Q: The target is an N-acetyltransferase domain-containing protein from Bacillota, with the sequence MKLEDLKCVDNNINLDKYIEYREYTKSNMQYPEWLGDFTKEDLKELLDNGTKIWIYYLDNDFVCSMMSIPSNEEDMVKFDLDFDYKEVIDYGPMFVNPKYVGNNLQYQMLKYLDEYVKSKGYKIAIGTIHPDNIYSINNLIKDGFVLTGMRSFKRGPRNIYVKKLINK

The starting design is a 72-residue minibinder: GYELSPEEIERYAAVKERYKARLEAAGAKEYSPGRVKLEALRLFLIAAERGNPELVEALLPQAEAVEAELEQ

Structure prediction before any mutation:
Amino acid sequence: MKLEDLKCVDNNINLDKYIEYREYTKSNMQYPEWLGDFTKEDLKELLDNGTKIWIYYLDNDFVCSMMSIPSNEEDMVKFDLDFDYKEVIDYGPMFVNPKYVGNNLQYQMLKYLDEYVKSKGYKIAIGTIHPDNIYSINNLIKDGFVLTGMRSFKRGPRNIYVKKLINK
Amino acid sequence: GYELSPEEIERYAAVKERYKARLEAAGAKEYSPGRVKLEALRLFLIAAERGNPELVEALLPQAEAVEAELEQ
């Protein structure tokens, strides 16, 4: 299964459906708390501030979703990073419908995001992941992310991964 | 990919414990570069345990660097 063969919805996102798909995915996870829980109000604010959401379908069946979240000055302090926040993009929540697990879709989504955010002028990508989420960590490292920091947040521990997007 | 031998797994497990002890003795802070290196070594050993030679190869230079640092 290739991401490019799926139908993609990437504008006018139905937030009720997005949350439905996220919660369905979480209900099938061993550790649902590893996947974020942005409220509908949070998602509206994110979208108003430059966040983009993708939802992928096979024959009208939900397959996977990803998002990109422009960074801000607060994020640079929060993650102890010394970058110009205007050049930084956060690869937000990324999840795959359990029915379609085993198709390498998370790695394919990372590769798509890399090219998309480069085309928008971003130079630095950030991923934050629970330290025990080895599957997601493996995909980030395979995609060229480097472990750069660790933080204990109110919602739990996170490893901070960084990828420099401007390469040959 | 790279596959660690049982001897190499045992060696790097010992490296991890020695490095952890060094950081604790030095009072290393949660956000220190040393804590990041220790975390990378944890991931390296997990990758070896799970039979993921691509991830082992990707993390091997960091594991070797930690070992070299302990020998200084």
């Amino acid at each position: 299964m290739k991401l490019e063969d799926l139908k993609c919805v990437d504008n006018n996102i139905n937030l009720d459906k997005y949350i439905e798909y996220r919660e369905y995915t979480k209900s099938n996870m061993q550790y649902p708390e590893w996947l974020g829980d942005f409220t509908k109000e949070d998602l509206k604010e994110l979208l108003d501030n430059g966040t983009k959401i993708w939802i992928y379908y096979l024959d009208n069946d939900f397959v996977c979703s990803m998002m990109s979240i422009p960074s801000n000055e607060e994020d640079m302090v929060k993650f102890d990073l010394d970058f110009d926040y205007k050049e930084v993009i956060d690869y937000g929540p990324m999840f795959v419908n359990p029915k379609y697990v085993g198709n390498n879709l998370q790695y394919q989504m990372l590769k798509y995001l890399d090219e998309y955010v480069k085309s928008k002028g971003y130079k630095i990508a950030i991923g934050t992941i629970h330290p025990d989420n080895i599957y997601s960590i493996n995909n980030l490292i395979k995609d060229g992310f480097v472990l750069t920091g660790m933080r204990s947040f109110k919602r739990g521990p996170r490893n901070i991964y960084v990828k420099k997007l401007i390469n040959k | 990919g790279y596959e660690l031998s049982p001897e190499e797994i045992e060696r790097y497990a010992a490296v991890k414990e020695r490095y952890k002890a060094r950081l604790e003795a030095a009072g290393a802070k949660e956000y220190s570069p040393g804590r990041v290196k220790l975390e990378a070594l944890r991931l390296f050993l997990i990758a070896a345990e799970r039979g993921n030679p691509e991830l082992v190869e990707a993390l091997l230079p960091q594991a070797e660097a930690v070992e070299a640092e302990l020998e200084q």

A: All structures here, and all verdicts on whether a swap helps, harms or preserves binding, are computed rather than measured.

Q: Consider K29E, at a binder loop position with no steady target contact. Does it raise, lower or preserve predicted binding?

A: It roughly preserves it, and the starting design stays. E29 makes no steady contact either, which probably explains why reversing the charge matters so little.

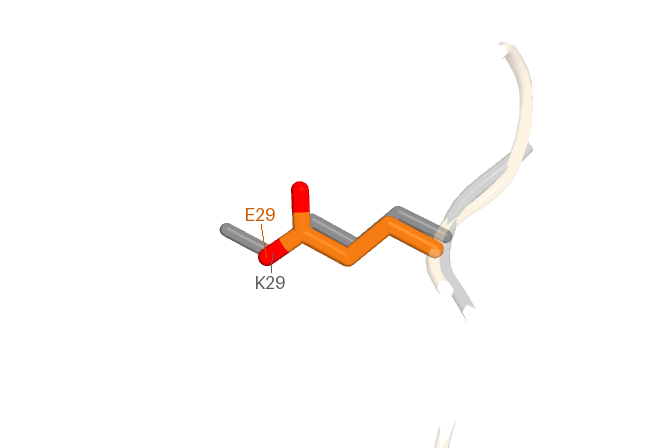
K29E, with no target residue near enough to draw; in close-ups, old side chains are gray, new ones orange and target residues blue. Dashes in these pictures mark polar contacts in a single prediction; only those that persist from model to model count as bonds in the text.

Q: The binder's E30 hydrogen-bonds to the backbone of target S152, and its L59 grazes target I141. What does E30L/L59I do to the interaction?

A: It is predicted to loosen it greatly, leaving no reliable pose. Leucine's side chain cannot hydrogen-bond, and isoleucine's early branch suits a helix less well, but either swap could be responsible.

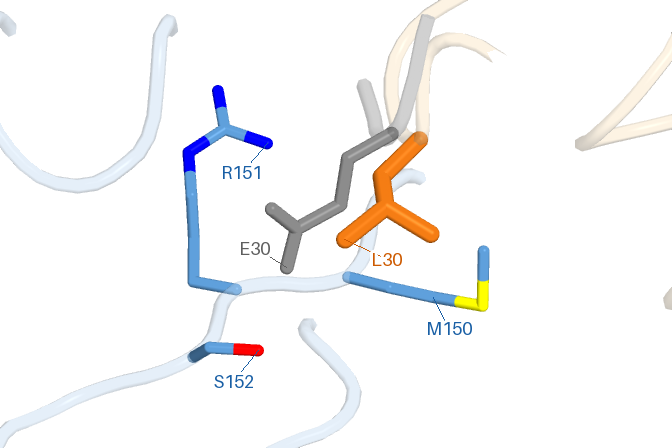
E30L laid onto the earlier design's pose, beside target M150, R151 and S152.

Q: What is the predicted consequence of L59N alone, at that light contact with target I141?

A: Decline, and a steep one, with no trustworthy placement on the target. The contact seems too slight to explain this. Polar asparagine may disturb the packing of the binder's third helix.

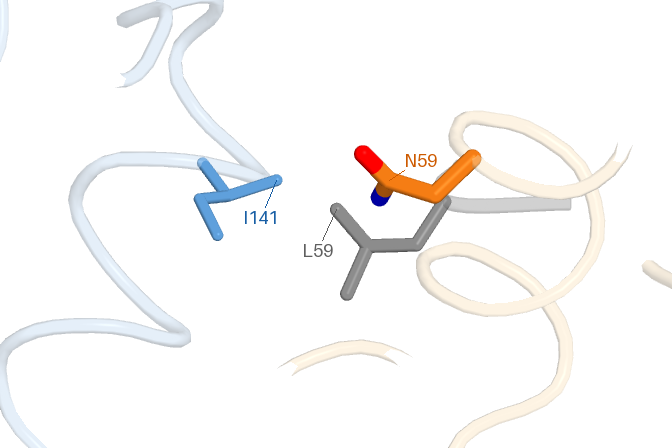
L59N beside target I141.

Q: Binder R35 brushes target M150, while V36 rests against target L147 and T148. Does R35I/V36D give the target a stronger partner?

A: No, a far weaker one in the prediction, with no dependable pose. Pressing a charged aspartate against a leucine is a plausible cause, although R35I may contribute.

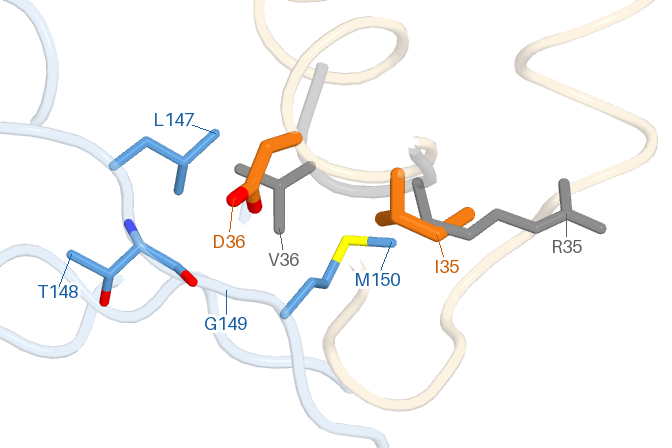
R35I/V36D near target L147, T148, G149 and M150.

Q: E30H/R35Q alters the binder's hydrogen bond to the target S152 backbone and its light touch on target M150. Will the target be bound less tightly?

A: No, about equally tightly by prediction, so the starting design stays. H30 only grazes S152, and Q35 only grazes M150. The binder's Y31 now bonds to the S152 backbone and its V36 gains contact with M150, which may compensate.

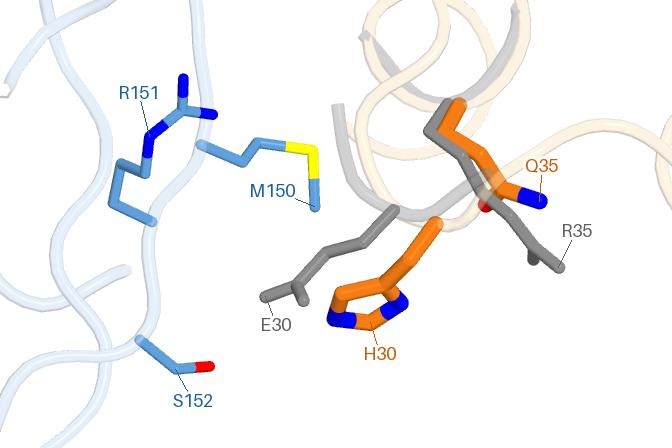
E30H/R35Q near target M150, R151 and S152.

Q: Binder L55, in the third helix, lies against target N138 and I141. Characterise the effect of L55F.

A: Strongly unfavourable: predicted binding suffers and no convincing complex forms. Phenylalanine keeps the hydrophobic character, so its large, rigid ring is probably too much for the space beside this target helix.

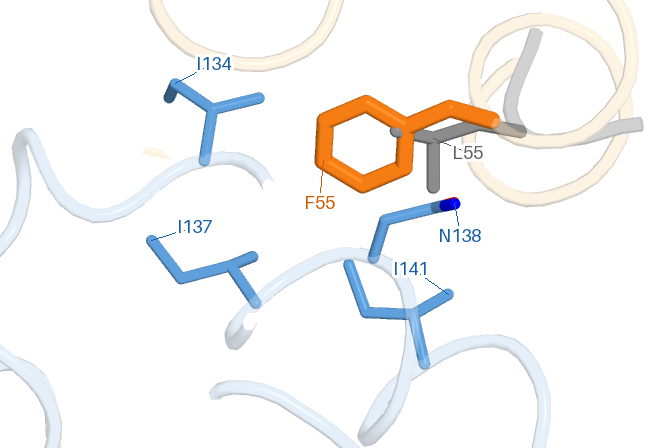
L55F beside target I134, I137, N138 and I141.

Q: Consider E30I/R50P. Binder E30 bonds to the target S152 backbone, and R50 leans on target I134. Does predicted binding rise, fall or hold?

A: It falls sharply, and the pose becomes uncertain. Proline lacks the backbone NH a helix uses and could distort the binder's second helix. Isoleucine also removes a polar side chain at 30, so the blame cannot be assigned.

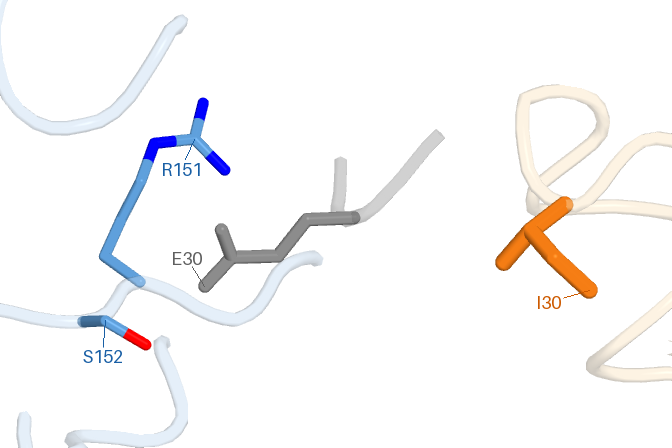
E30I laid onto the earlier design's pose, beside target R151 and S152.

Q: Binder E39 sits against target L147, M150 and N159, and hydrogen-bonds to N159. Say what E39V does to the interaction.

A: It loosens it severely in the model, with no reliable docking. Valine is shorter and cannot make that bond, so hydrophobicity alone seems insufficient here.

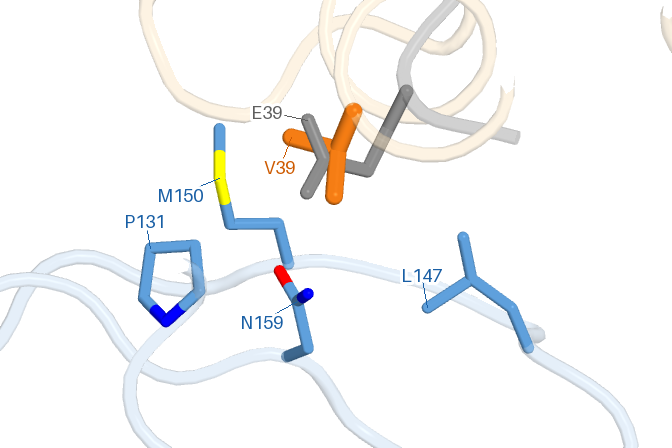
E39V among target P131, L147, M150 and N159.

Q: E39N puts a polar amide at the same position, facing target N159. What is the predicted consequence?

A: Decline, again large and without a credible pose. Asparagine can hydrogen-bond, but it is a carbon shorter and uncharged. The site apparently needs glutamate's reach, its charge or both.

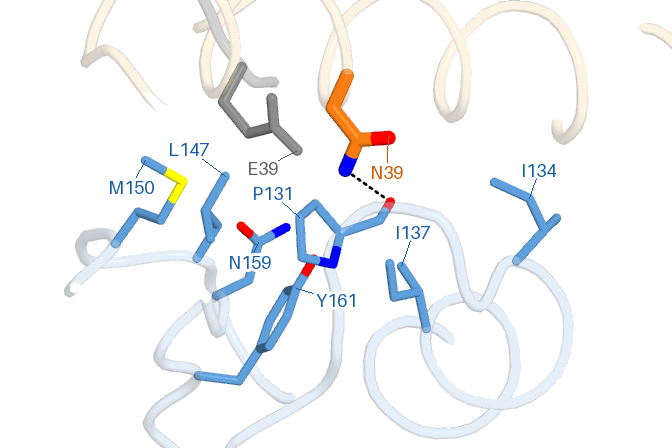
E39N among target residues including L147, M150, N159 and Y161.

Q: Binder L55 contacts target N138 and I141, while E57 has no steady partner. Does L55V/E57D give the target a stronger partner?

A: Yes, a stronger one by prediction, and it becomes the best design so far. V55 keeps both contacts and adds target K142, while D57 stays off the interface. Binder E54 also settles against K142, and Y31 against target S152. A smaller residue at 55 may let the helix seat better, fitting the phenylalanine result, though E57D's share is unknown.

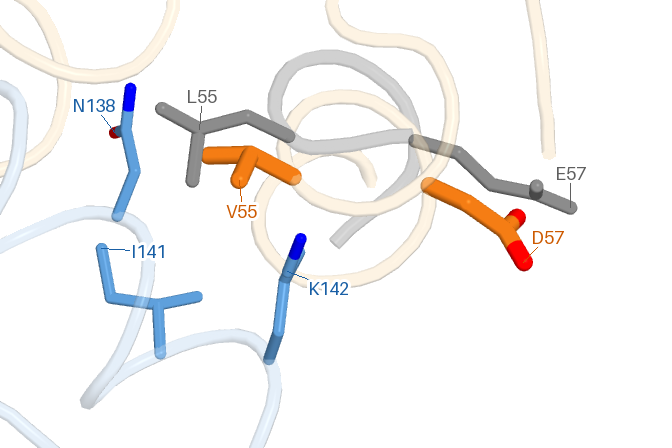
L55V/E57D near target N138, I141 and K142.

Q: On that new base, binder N52 skims target N138 and K142, and A58 skims target I141. Will the target be bound less tightly after N52T/A58W?

A: Yes, much less tightly, the prediction says, and no pose is dependable. Tryptophan may crowd the surface around I141, or threonine may upset the loop before the binder's third helix.

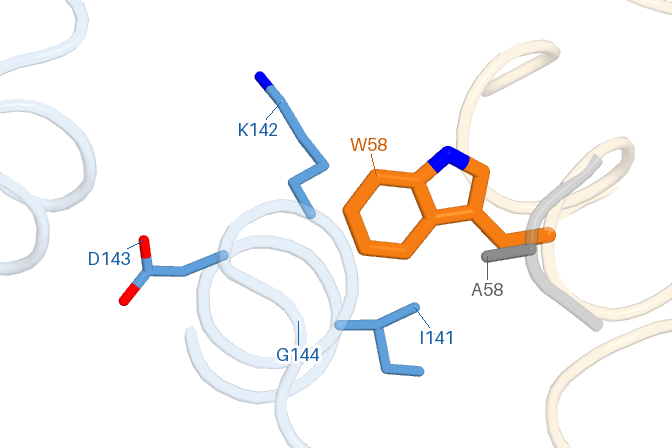
A58W beside target I141, K142, D143 and G144.

Q: Binder E30 now only brushes target S152, and A47 has no steady contact. Characterise the effect of E30K/A47F.

A: Neutral: predicted binding is about the same, so neither swap is kept. K30 lightly touches target M150 and S152, and F47 lies against target I134, I137 and N138. Binder N52 gains a hydrogen bond to N138, but V55 loses its contact there. The ring may be trading one interaction for another.

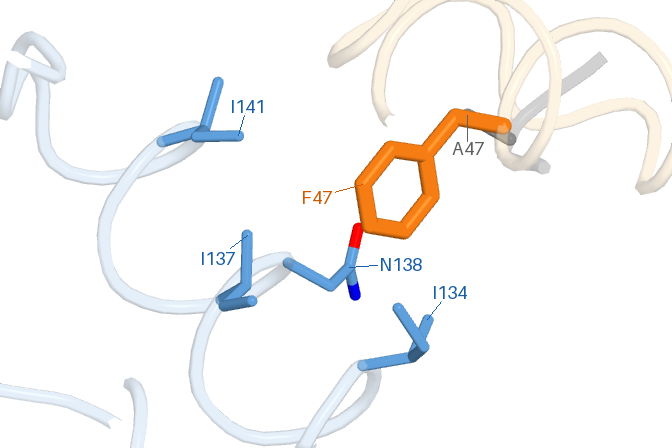
A47F beside target I134, I137, N138 and I141.

Q: Consider K29E/E30K, where binder K29 has no steady contact and E30 grazes target S152. Does it raise, lower or preserve predicted binding?

A: It raises it, and both swaps join L55V/E57D in the best design so far. K30 hydrogen-bonds to S152, while E29 stays clear of the target. The bond may help, but each swap appeared earlier in a design that gained nothing, so neither earns the credit alone.

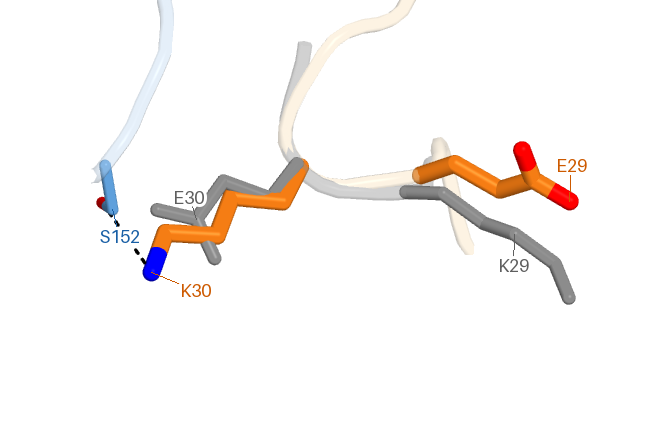
K29E/E30K near target S152.

Q: Binder K16, in the first helix, has no steady target contact. E39 rests on target L147 and M150 and bonds to N159. What does K16Y/E39S do to the interaction?

A: It is expected to loosen it drastically, with no trustworthy pose. Serine is probably too short to replace glutamate, in line with the valine and asparagine results, although K16Y could add to the damage.

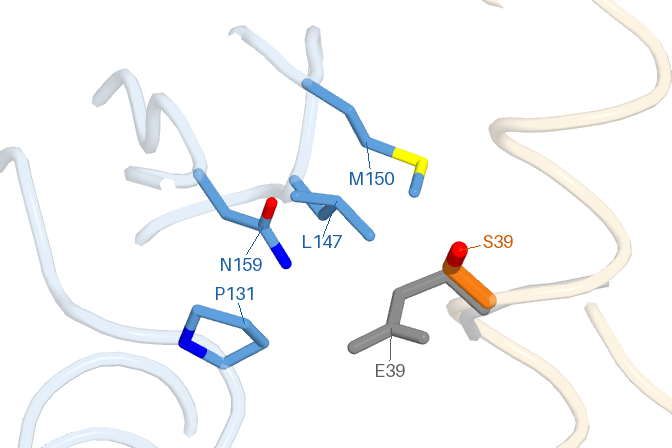
E39S laid onto the earlier design's pose, among target P131, L147, M150 and N159.

Q: Binder A58 makes only glancing contact with target I141. Describe the predicted consequence of A58I.

A: Improvement, and the swap is carried into the best design so far. I58 packs properly against I141, and binder R50 regains contact with target I134. Isoleucine probably fills a hydrophobic gap that alanine leaves open, without tryptophan's bulk.

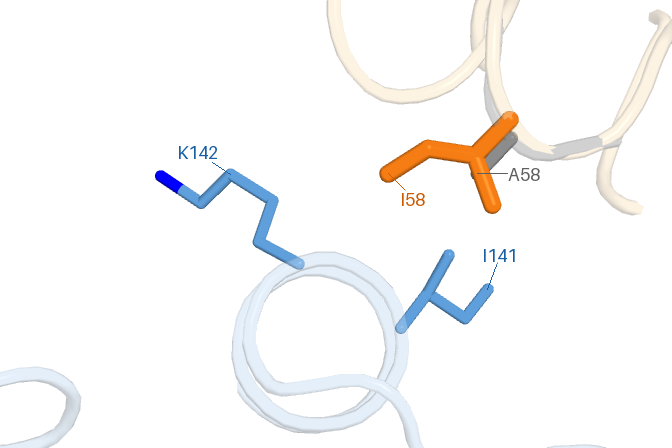
A58I beside target I141 and K142.

Q: Binder R35 grazes target M150, and E54 lies against target K142. Does R35Q/E54R give the target a stronger partner than the best design so far?

A: No, a much weaker predicted partner. Q35 still grazes M150 and R54 still lies against K142, so the contacts alone do not explain it. Charge may: a positive arginine now sits beside a positive lysine. R35Q was tolerated alongside E30H, which points to E54R without proving it.

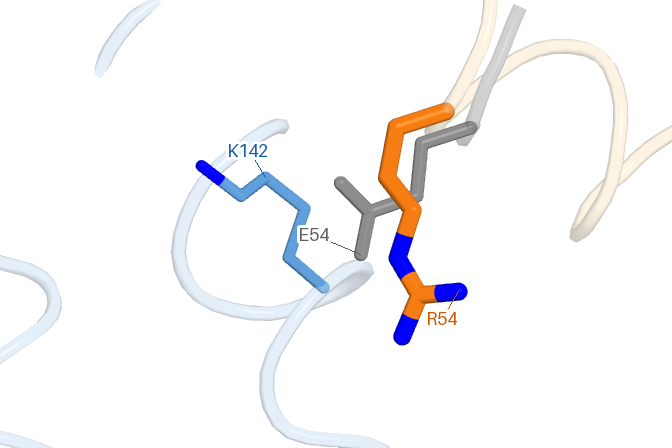
E54R beside target K142.

Q: Binder R42 hydrogen-bonds to the backbone of target P131 and forms a salt bridge with target D132. Will the target be bound less tightly after R42M?

A: Yes, far less tightly in the model, so the swap is dropped. M42 has no steady target contact. Methionine is long but lacks arginine's charge and hydrogen-bond donors, which this target loop appears to need.

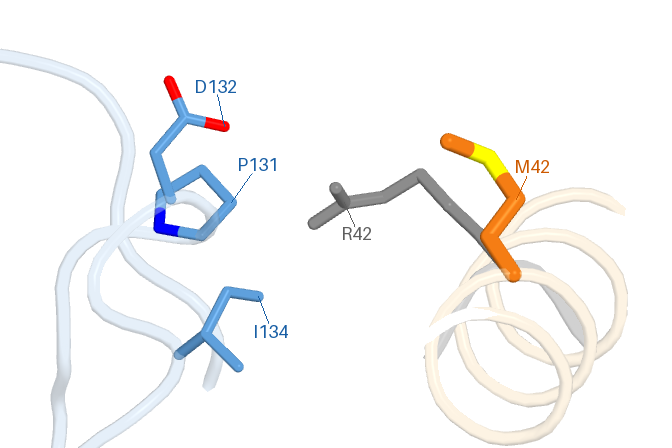
R42M near target P131, D132 and I134.

Q: Which design is best overall?

A: The one carrying K29E/E30K/L55V/E57D/A58I, which has a confidently modelled interface and is predicted to bind far better than the start. Its sequence is GYELSPEEIERYAAVKERYKARLEAAGAEKYSPGRVKLEALRLFLIAAERGNPEVVDILLPQAEAVEAELEQ

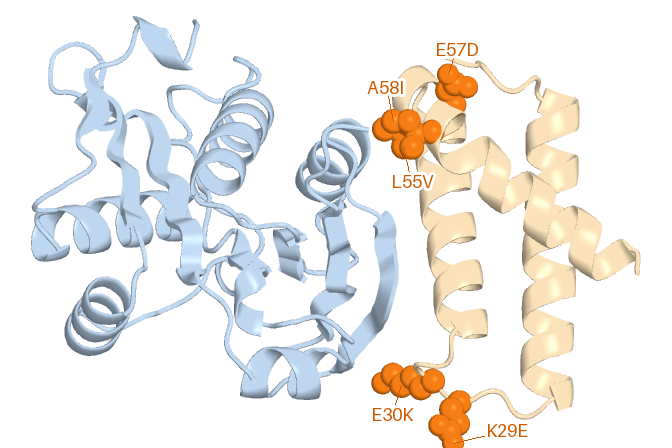
The whole final complex, with the target pale blue, the binder pale orange and side chains that differ from the start as orange spheres.

Q: What does this target want from a binder?

A: The predictions favor two polar anchors on the binder's second helix: glutamate at 39, reaching target N159, and arginine at 42, engaging target P131 and D132. Every replacement tried at either position fares far worse.

Around them, the models favor nonpolar packing. Binder Y31 and V36 cover the target strand from L147 to S152, with Y31 also hydrogen-bonding to S152. Binder L43 meets target I137, while I46 and R50 meet target I134. Of these, only V36 and R50 are varied, and never alone.

On the third helix, the predictions favor modest aliphatic side chains around target I141: valine at 55, isoleucine at 58 and leucine at 59, with glutamate at 54 beside target K142. Loop position 30 accepts several polar residues.

The clearest things to avoid, by prediction, are shortening E39, removing R42's charged group, and putting phenylalanine at 55 or asparagine at 59. Aspartate at 36, proline at 50, arginine at 54, tryptophan at 58 and hydrophobic residues at 30 are also suspect, though each appears only with another swap.